Side-chain choices for a minibinder against a zinc ribbon domain-containing protein

A helical surface that mixes nonpolar side chains with charged ones sets a binder a chemical problem: how to cover the greasy parts without stranding a charge away from water. Here that surface belongs to a zinc ribbon domain-containing protein from Desulfobacteraceae, and the binder is a chain of 64 residues with two helices.

Target sequence: MEKCPACRALVSPGQTVCRRCKTDLSVLLNMETQAQMHRDRALAAFERQAFEEMFYHAKRSAGLINTPDAIRLMAGAAVLAGRYETALNLGMEI

Starting binder: HRPRKRMKLAKSGGGYIPPKIAERIYDLAANVVDRMIELNANDPEMVRKLERKADFLDRLFFWQ

Computed backbone of the complex, before any changes:
């Protein structure tokens, strides 16, 4: 059971609109799903030592939902892929 | 290679990254930054930028 991110009202499974604040939850639910998919793919790329691919997926995830885990993946991947300019500037993106 | 004392990893909300994998990512990235600091010892501006990155990684992985 999830809470509405705008008003914290409880949301029933399958509900796409918050009954309290009328926020369209279907867009947010899709963004969360896609962000999690990109986090998973970044982790898979890390295990293959494909650090450029890891960075791509971590960046896509952070662009959808800016979570600490997506930022951890992006920062780690930038360092591991040798992207020093990007790594040095990541502090501005948080 | 400079040793780094490990701090307890901050818990991820919702378990998105297993803590053991997050630790491996941090260890590898921090070791790369430490090596780059050593390789760029003749460039104080670069060393300072790299030290800020190491601090950012520490804050990101251990303080959330």

Every structure and outcome here reflects how a computer model sees the interface, and none is a laboratory measurement. Each design makes one or two swaps in the parent, meaning the best binder up to that point.

1. What does p.Lys53Arg do in the binder's second helix, where lysine only grazes target Ala87 and Leu88? The design comes out about level in the prediction, and the parent stays. Arginine rests against target Val79, Tyr84 and Leu88. Those extra contacts bring no clear benefit, perhaps because the side chain still carries a charge into a largely nonpolar patch.

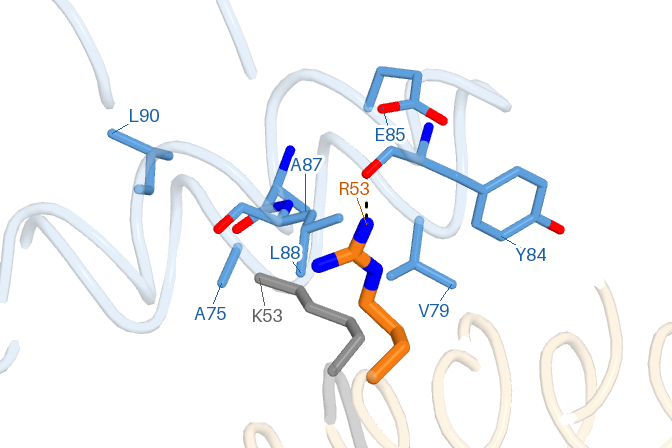
The p.Lys53Arg swap, with the old side chain in gray, the new one in orange and target residues, including Val79, Tyr84 and Leu88, in blue. Dashes in these pictures mark polar contacts in a single prediction; the text counts only contacts that most of the models share.

2. Does p.Ile21Val matter in the first helix, where isoleucine leans on target Phe46? The prediction hardly moves, so the swap is set aside. Valine reaches the same ring with one carbon fewer, which suggests that the extra carbon contributes little.

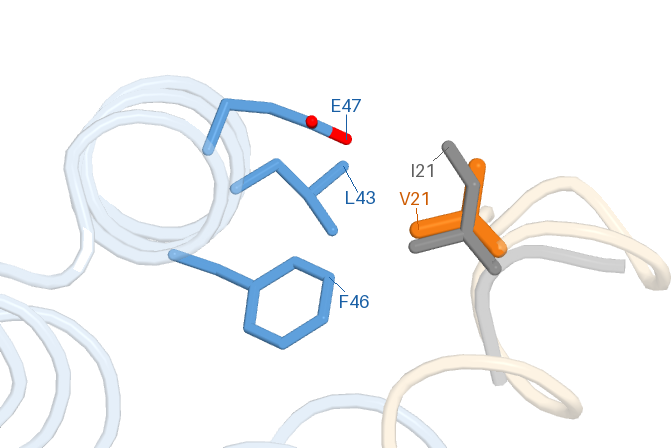
The p.Ile21Val swap beside target Leu43, Phe46 and Glu47.

3. What follows from pairing p.Tyr16Gly with p.Ala22Leu? The binder's loop tyrosine lies against target Gln36, Arg39 and Asp69, while the first-helix alanine has no steady partner. The pair is predicted to stabilize the complex, and this design becomes the parent. Gly16 only brushes target Gln36, but Leu22 now meets target Arg72. Binder Ile17 gains target Arg39 while losing its backbone hydrogen bond to Asp69, binder Ile25 gains target Gly76, and binder Leu28 moves from target Phe46 to Leu80. A more flexible loop and a larger helix side chain may let the binder settle differently, though neither swap can be credited alone.

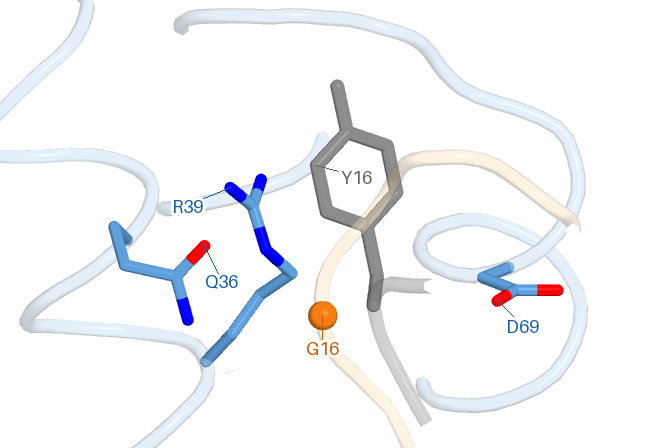
The p.Tyr16Gly swap with target Gln36, Arg39 and Asp69.

4. How does the first helix take p.Ile25Glu with p.Leu39Met? Binder Ile25 sits against target Phe46, Met54 and Gly76, whereas Leu39 makes no lasting contact. The design comes out far behind in the prediction and is dropped. The model cannot place it reliably, so its contacts are unknown. A plausible cause is the cost of burying glutamate's charge among nonpolar groups, although the methionine is not tested separately.

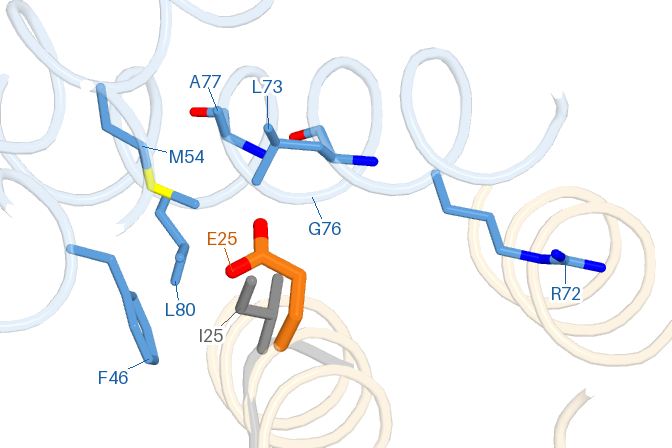
The p.Ile25Glu swap, overlaid on the parent's pose, near target Phe46, Met54 and Gly76.

5. What about p.Gly13Lys together with p.Ile25Tyr? The loop glycine lightly touches target Asp69, and the isoleucine covers target Phe46, Met54 and Gly76. These swaps are predicted to destabilize the complex greatly, and the parent stands. No dependable arrangement emerges. Tyrosine may be too bulky for the space that isoleucine fills, but losing a flexible glycine could also matter.

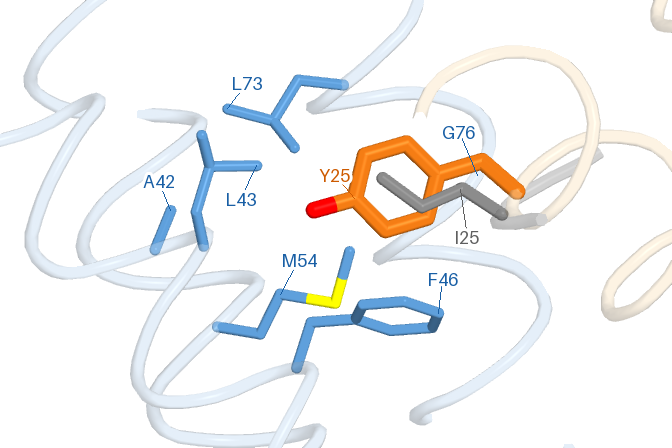
The p.Ile25Tyr swap, overlaid on the parent's pose, among target Leu43, Phe46, Met54 and Leu73.

6. Where does p.Ile25Ser lead when combined with p.Leu39Met? Of the two old residues, only the isoleucine has steady contacts, with target Phe46, Met54 and Gly76. This design falls far behind the parent in the prediction and is not kept. Its position on the target is uncertain. Small, polar serine would probably leave the nonpolar patch poorly covered, though the methionine again complicates the reading.

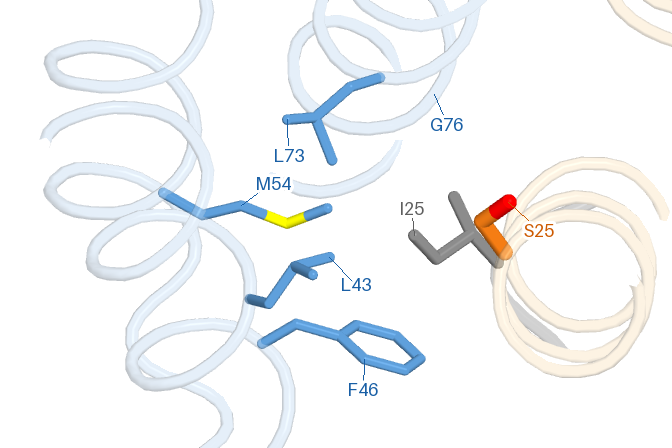
The p.Ile25Ser swap, overlaid on the parent's pose, facing target Phe46, Met54 and Gly76.

7. What happens with one swap in each helix, p.Ile25Thr and p.Phe61Gln? The isoleucine contacts target Phe46, Met54 and Gly76, and the phenylalanine lies against target Arg72. The prediction is a much less stable complex, so neither swap is retained. There is no trustworthy structure to inspect. Threonine branches like isoleucine but is shorter and polar, and glutamine gives up an aromatic face, so either could cost nonpolar packing.

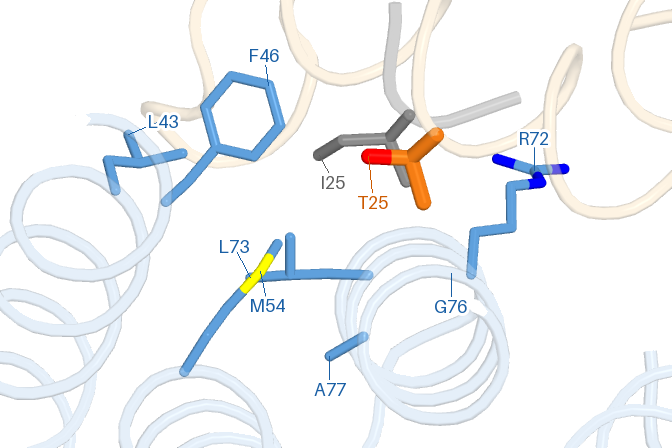
The p.Ile25Thr swap with target Phe46, Met54, Leu73 and Gly76.

8. How do p.Ala29Thr and p.Val32Lys fare, a turn apart on the first helix? The alanine touches target Val79 and Leu80, and the valine touches target Val79. The computed result is roughly a tie, leaving the parent in place. Thr29 contacts target Gly76 and Val79, while Lys32 lies along target Val79 and Leu80 and hydrogen bonds to the latter's backbone. The backbones of binder Gly15 and Ile17 gain hydrogen bonds to target Gln36 and Asp69, respectively. However, binder Ile17 loses target Arg39, binder Ile25 loses target Gly76, and binder Leu28 returns from target Leu80 to Phe46. The gains and losses may cancel.

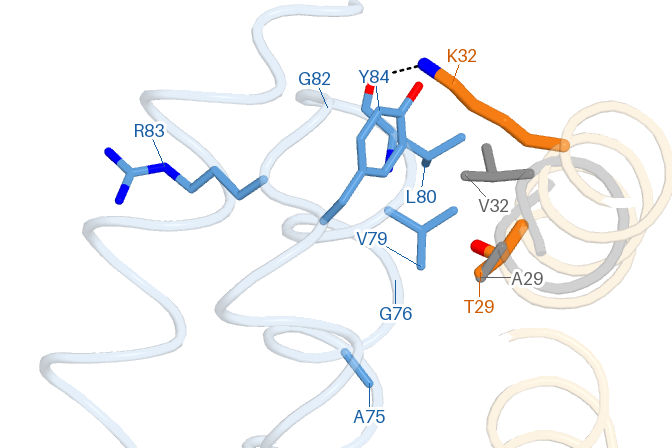
The p.Ala29Thr and p.Val32Lys swaps near target Gly76, Val79 and Leu80.

9. What does p.Ala29Leu do alone, replacing the methyl group that meets target Val79 and Leu80? It is predicted to destabilize the complex severely and is discarded. The model finds no convincing placement. Leucine matches the greasy character of these neighbors, so size is the likelier problem: the helices may approach too closely to admit it.

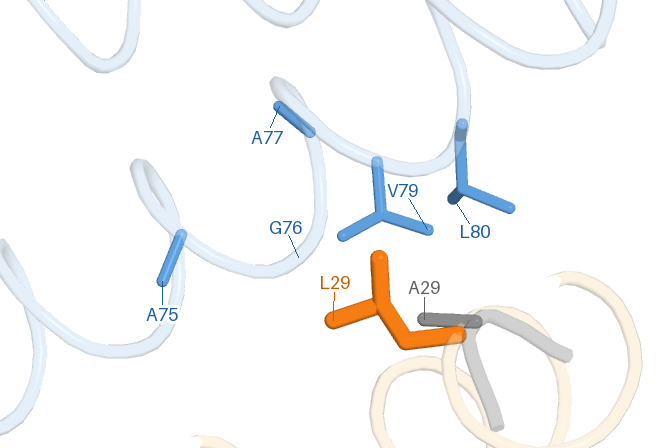
The p.Ala29Leu swap, overlaid on the parent's pose, beside target Gly76, Val79 and Leu80.

10. What comes of enlarging one residue and trimming another, with p.Ala29Tyr and p.Leu57Val? The alanine rests on target Val79 and Leu80, and the second-helix leucine skims target Ala75 and Val79. The prediction puts the design far behind, and the parent continues. No reliable contacts can be read. Crowding by tyrosine would agree with the leucine result at binder position 29, although the valine may contribute.

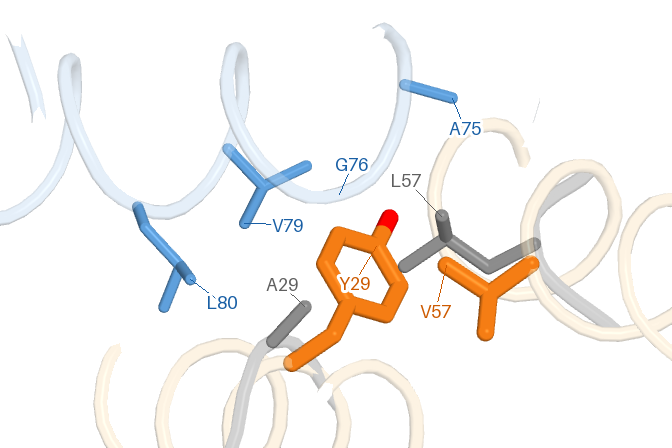
The p.Ala29Tyr and p.Leu57Val swaps, overlaid on the parent's pose, with target Ala75, Gly76, Val79 and Leu80.

11. How does the binder respond to p.Gly15His plus p.Leu60Lys? The loop glycine's backbone hydrogen bonds to target Arg39. The second-helix leucine nestles against target Ile71 and Arg72, with a backbone hydrogen bond to the latter. A large destabilization is predicted, and both swaps are dropped. The binding geometry is unresolved. Lysine would bring a positive charge near target Arg72, while histidine might disturb a loop shape that glycine permits.

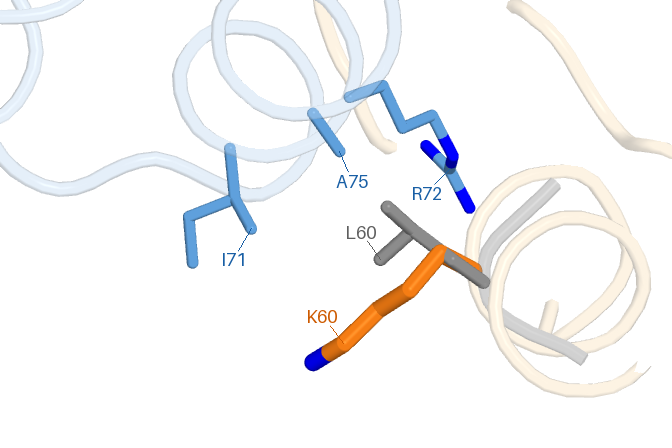
The p.Leu60Lys swap, overlaid on the parent's pose, next to target Ile71, Arg72 and Ala75.

12. What is the effect of p.Arg24Tyr, where the first-helix arginine lies on target Phe46 and forms a salt bridge with Glu47? The design trails far behind in the prediction, so arginine stays. The model settles on no clear arrangement. Tyrosine could in principle pack against a ring, but it cannot replace the charge pair, which may explain the loss.

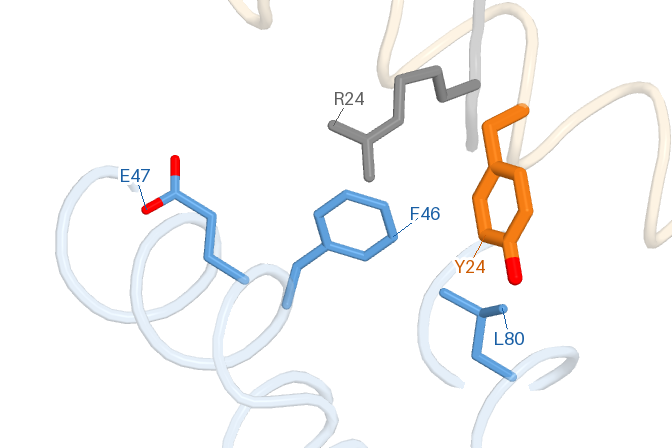
The p.Arg24Tyr swap with target Phe46, Glu47 and Leu80.

13. Do the first-helix neighbors p.Asn31Asp and p.Val32His shift the balance? The asparagine has no regular target partner, and the valine contacts target Val79. Predicted stability is about the same, and the parent is retained. Asp31 also lacks a steady contact, while His32 keeps target Val79, so the interface seems largely preserved.

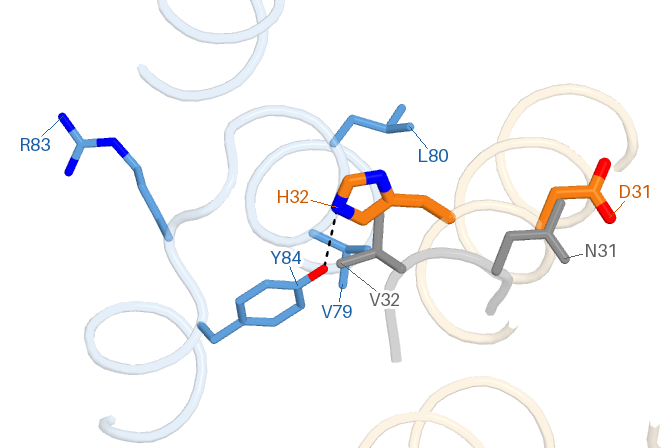
The p.Asn31Asp and p.Val32His swaps near target Val79, Leu80 and Tyr84.

14. What does p.Met7His change, at a loop position with no persistent target contact? The design comes out ahead in the prediction and becomes the parent. Histidine makes no steady contact either, so the contacts do not explain the gain.

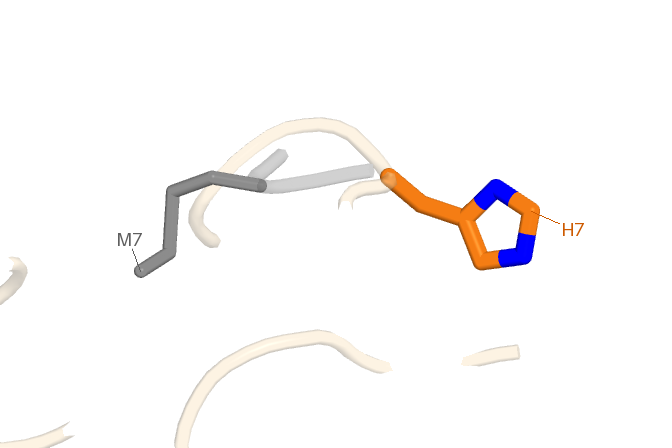
The p.Met7His swap, with the old binder overlaid on the new pose and no target residue near enough to draw.

15. How does p.Val32His behave alongside p.Lys53Val? In this parent, binder Val32 touches target Val79, and binder Lys53 has no consistent partner. Together the swaps are predicted to stabilize the complex, and both are carried forward. His32 packs against target Val79 and Tyr84, hydrogen bonding to the Val79 backbone and to Tyr84. Val53 covers target Val79, Tyr84 and Leu88. Elsewhere, binder Leu22 trades target Arg72 for Asp69, binder Leu28 and Lys49 gain target Phe46 and Glu85 respectively, and binder Ile25 loses target Gly76. The same histidine brings no gain in design 13, so the nonpolar valine, or the two working on one patch, may be responsible. Neither is tested alone.

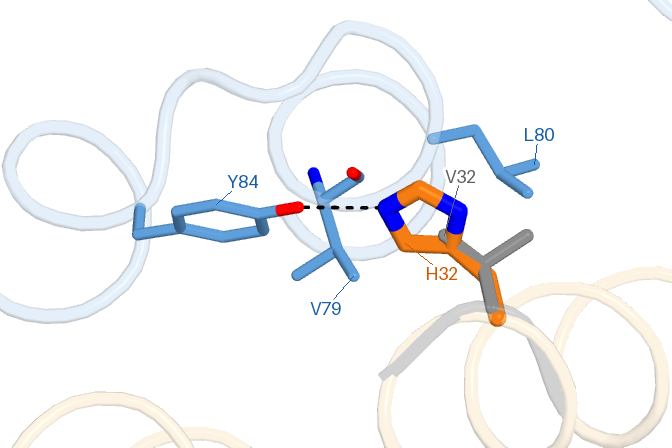
The p.Val32His swap, with the old binder overlaid on the new pose, beside target Val79, Leu80 and Tyr84.

16. What does p.Ile21Gln do, now that this isoleucine rests on target Leu43? The prediction shows little difference, and the swap is not adopted. Glutamine keeps that contact and adds a hydrogen bond to target Glu47. The bond may merely repay the cost of taking polar groups out of water.

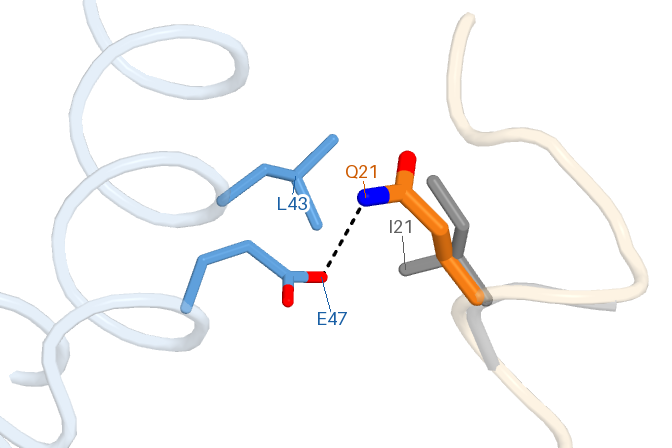
The p.Ile21Gln swap with target Leu43 and Glu47.

17. How do p.Leu28Arg and p.Leu39Ala compare with the parent? In the first helix, Leu28 touches target Phe46, Phe51 and Leu80, while Leu39 has no steady contact. The design runs about even in the prediction, and the parent remains. Arg28 keeps target Phe46 and Leu80, loses Phe51, and both touches and hydrogen bonds to Gln49. Binder Ala39 gains no partner. Arginine's long carbon stem probably substitutes for part of the leucine.

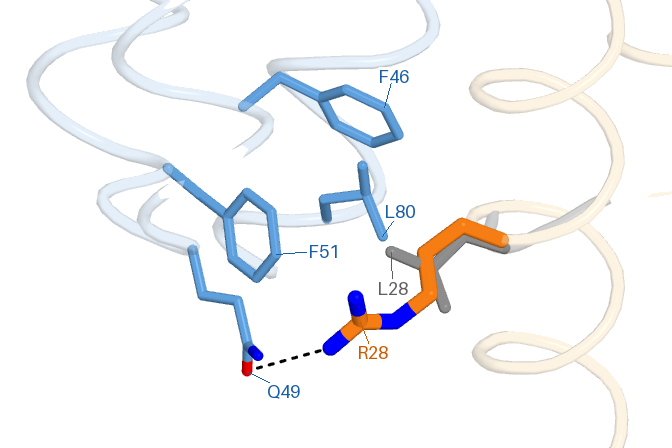
The p.Leu28Arg swap among target Phe46, Gln49, Phe51 and Leu80.

The best overall is design 15, which comes out far ahead of the starting binder in the prediction and has a confidently modelled interface. It carries p.Met7His, p.Tyr16Gly, p.Ala22Leu, p.Val32His and p.Lys53Val.

Final binder: HRPRKRHKLAKSGGGGIPPKILERIYDLAANHVDRMIELNANDPEMVRKLERVADFLDRLFFWQ

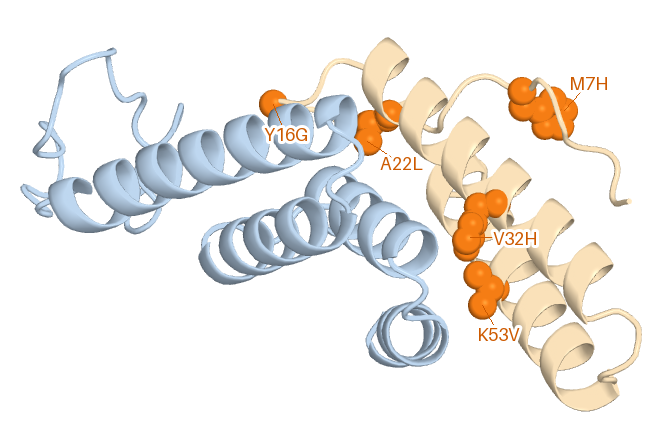
The whole final complex, with the target in pale blue, the binder in pale orange and side chains that differ from the start as orange spheres.

The predictions favor a binder with closely fitted nonpolar side chains and a few well-placed polar ones. On the first helix, that means Ile25 against target Phe46 and Met54, a small residue at position 29 against target Val79, and Arg24 paired with target Glu47. Around target Val79, Tyr84 and Leu88, they favor hydrogen-bonding His32 together with nonpolar Val53. The best design also keeps binder Leu60 and Phe61 against target Arg72, and binder Gly15 and Ile17 beside target Arg39. Binder positions 21 and 28 are more forgiving, accepting polar side chains long enough to keep some packing.

The predictions argue most directly against bulk at binder position 29 and tyrosine in place of Arg24. They also disfavor charged, polar or aromatic replacements for binder Ile25 and lysine at position 60, although those swaps are seen only in pairs. An added hydrogen bond or contact does not by itself put a design ahead in the prediction.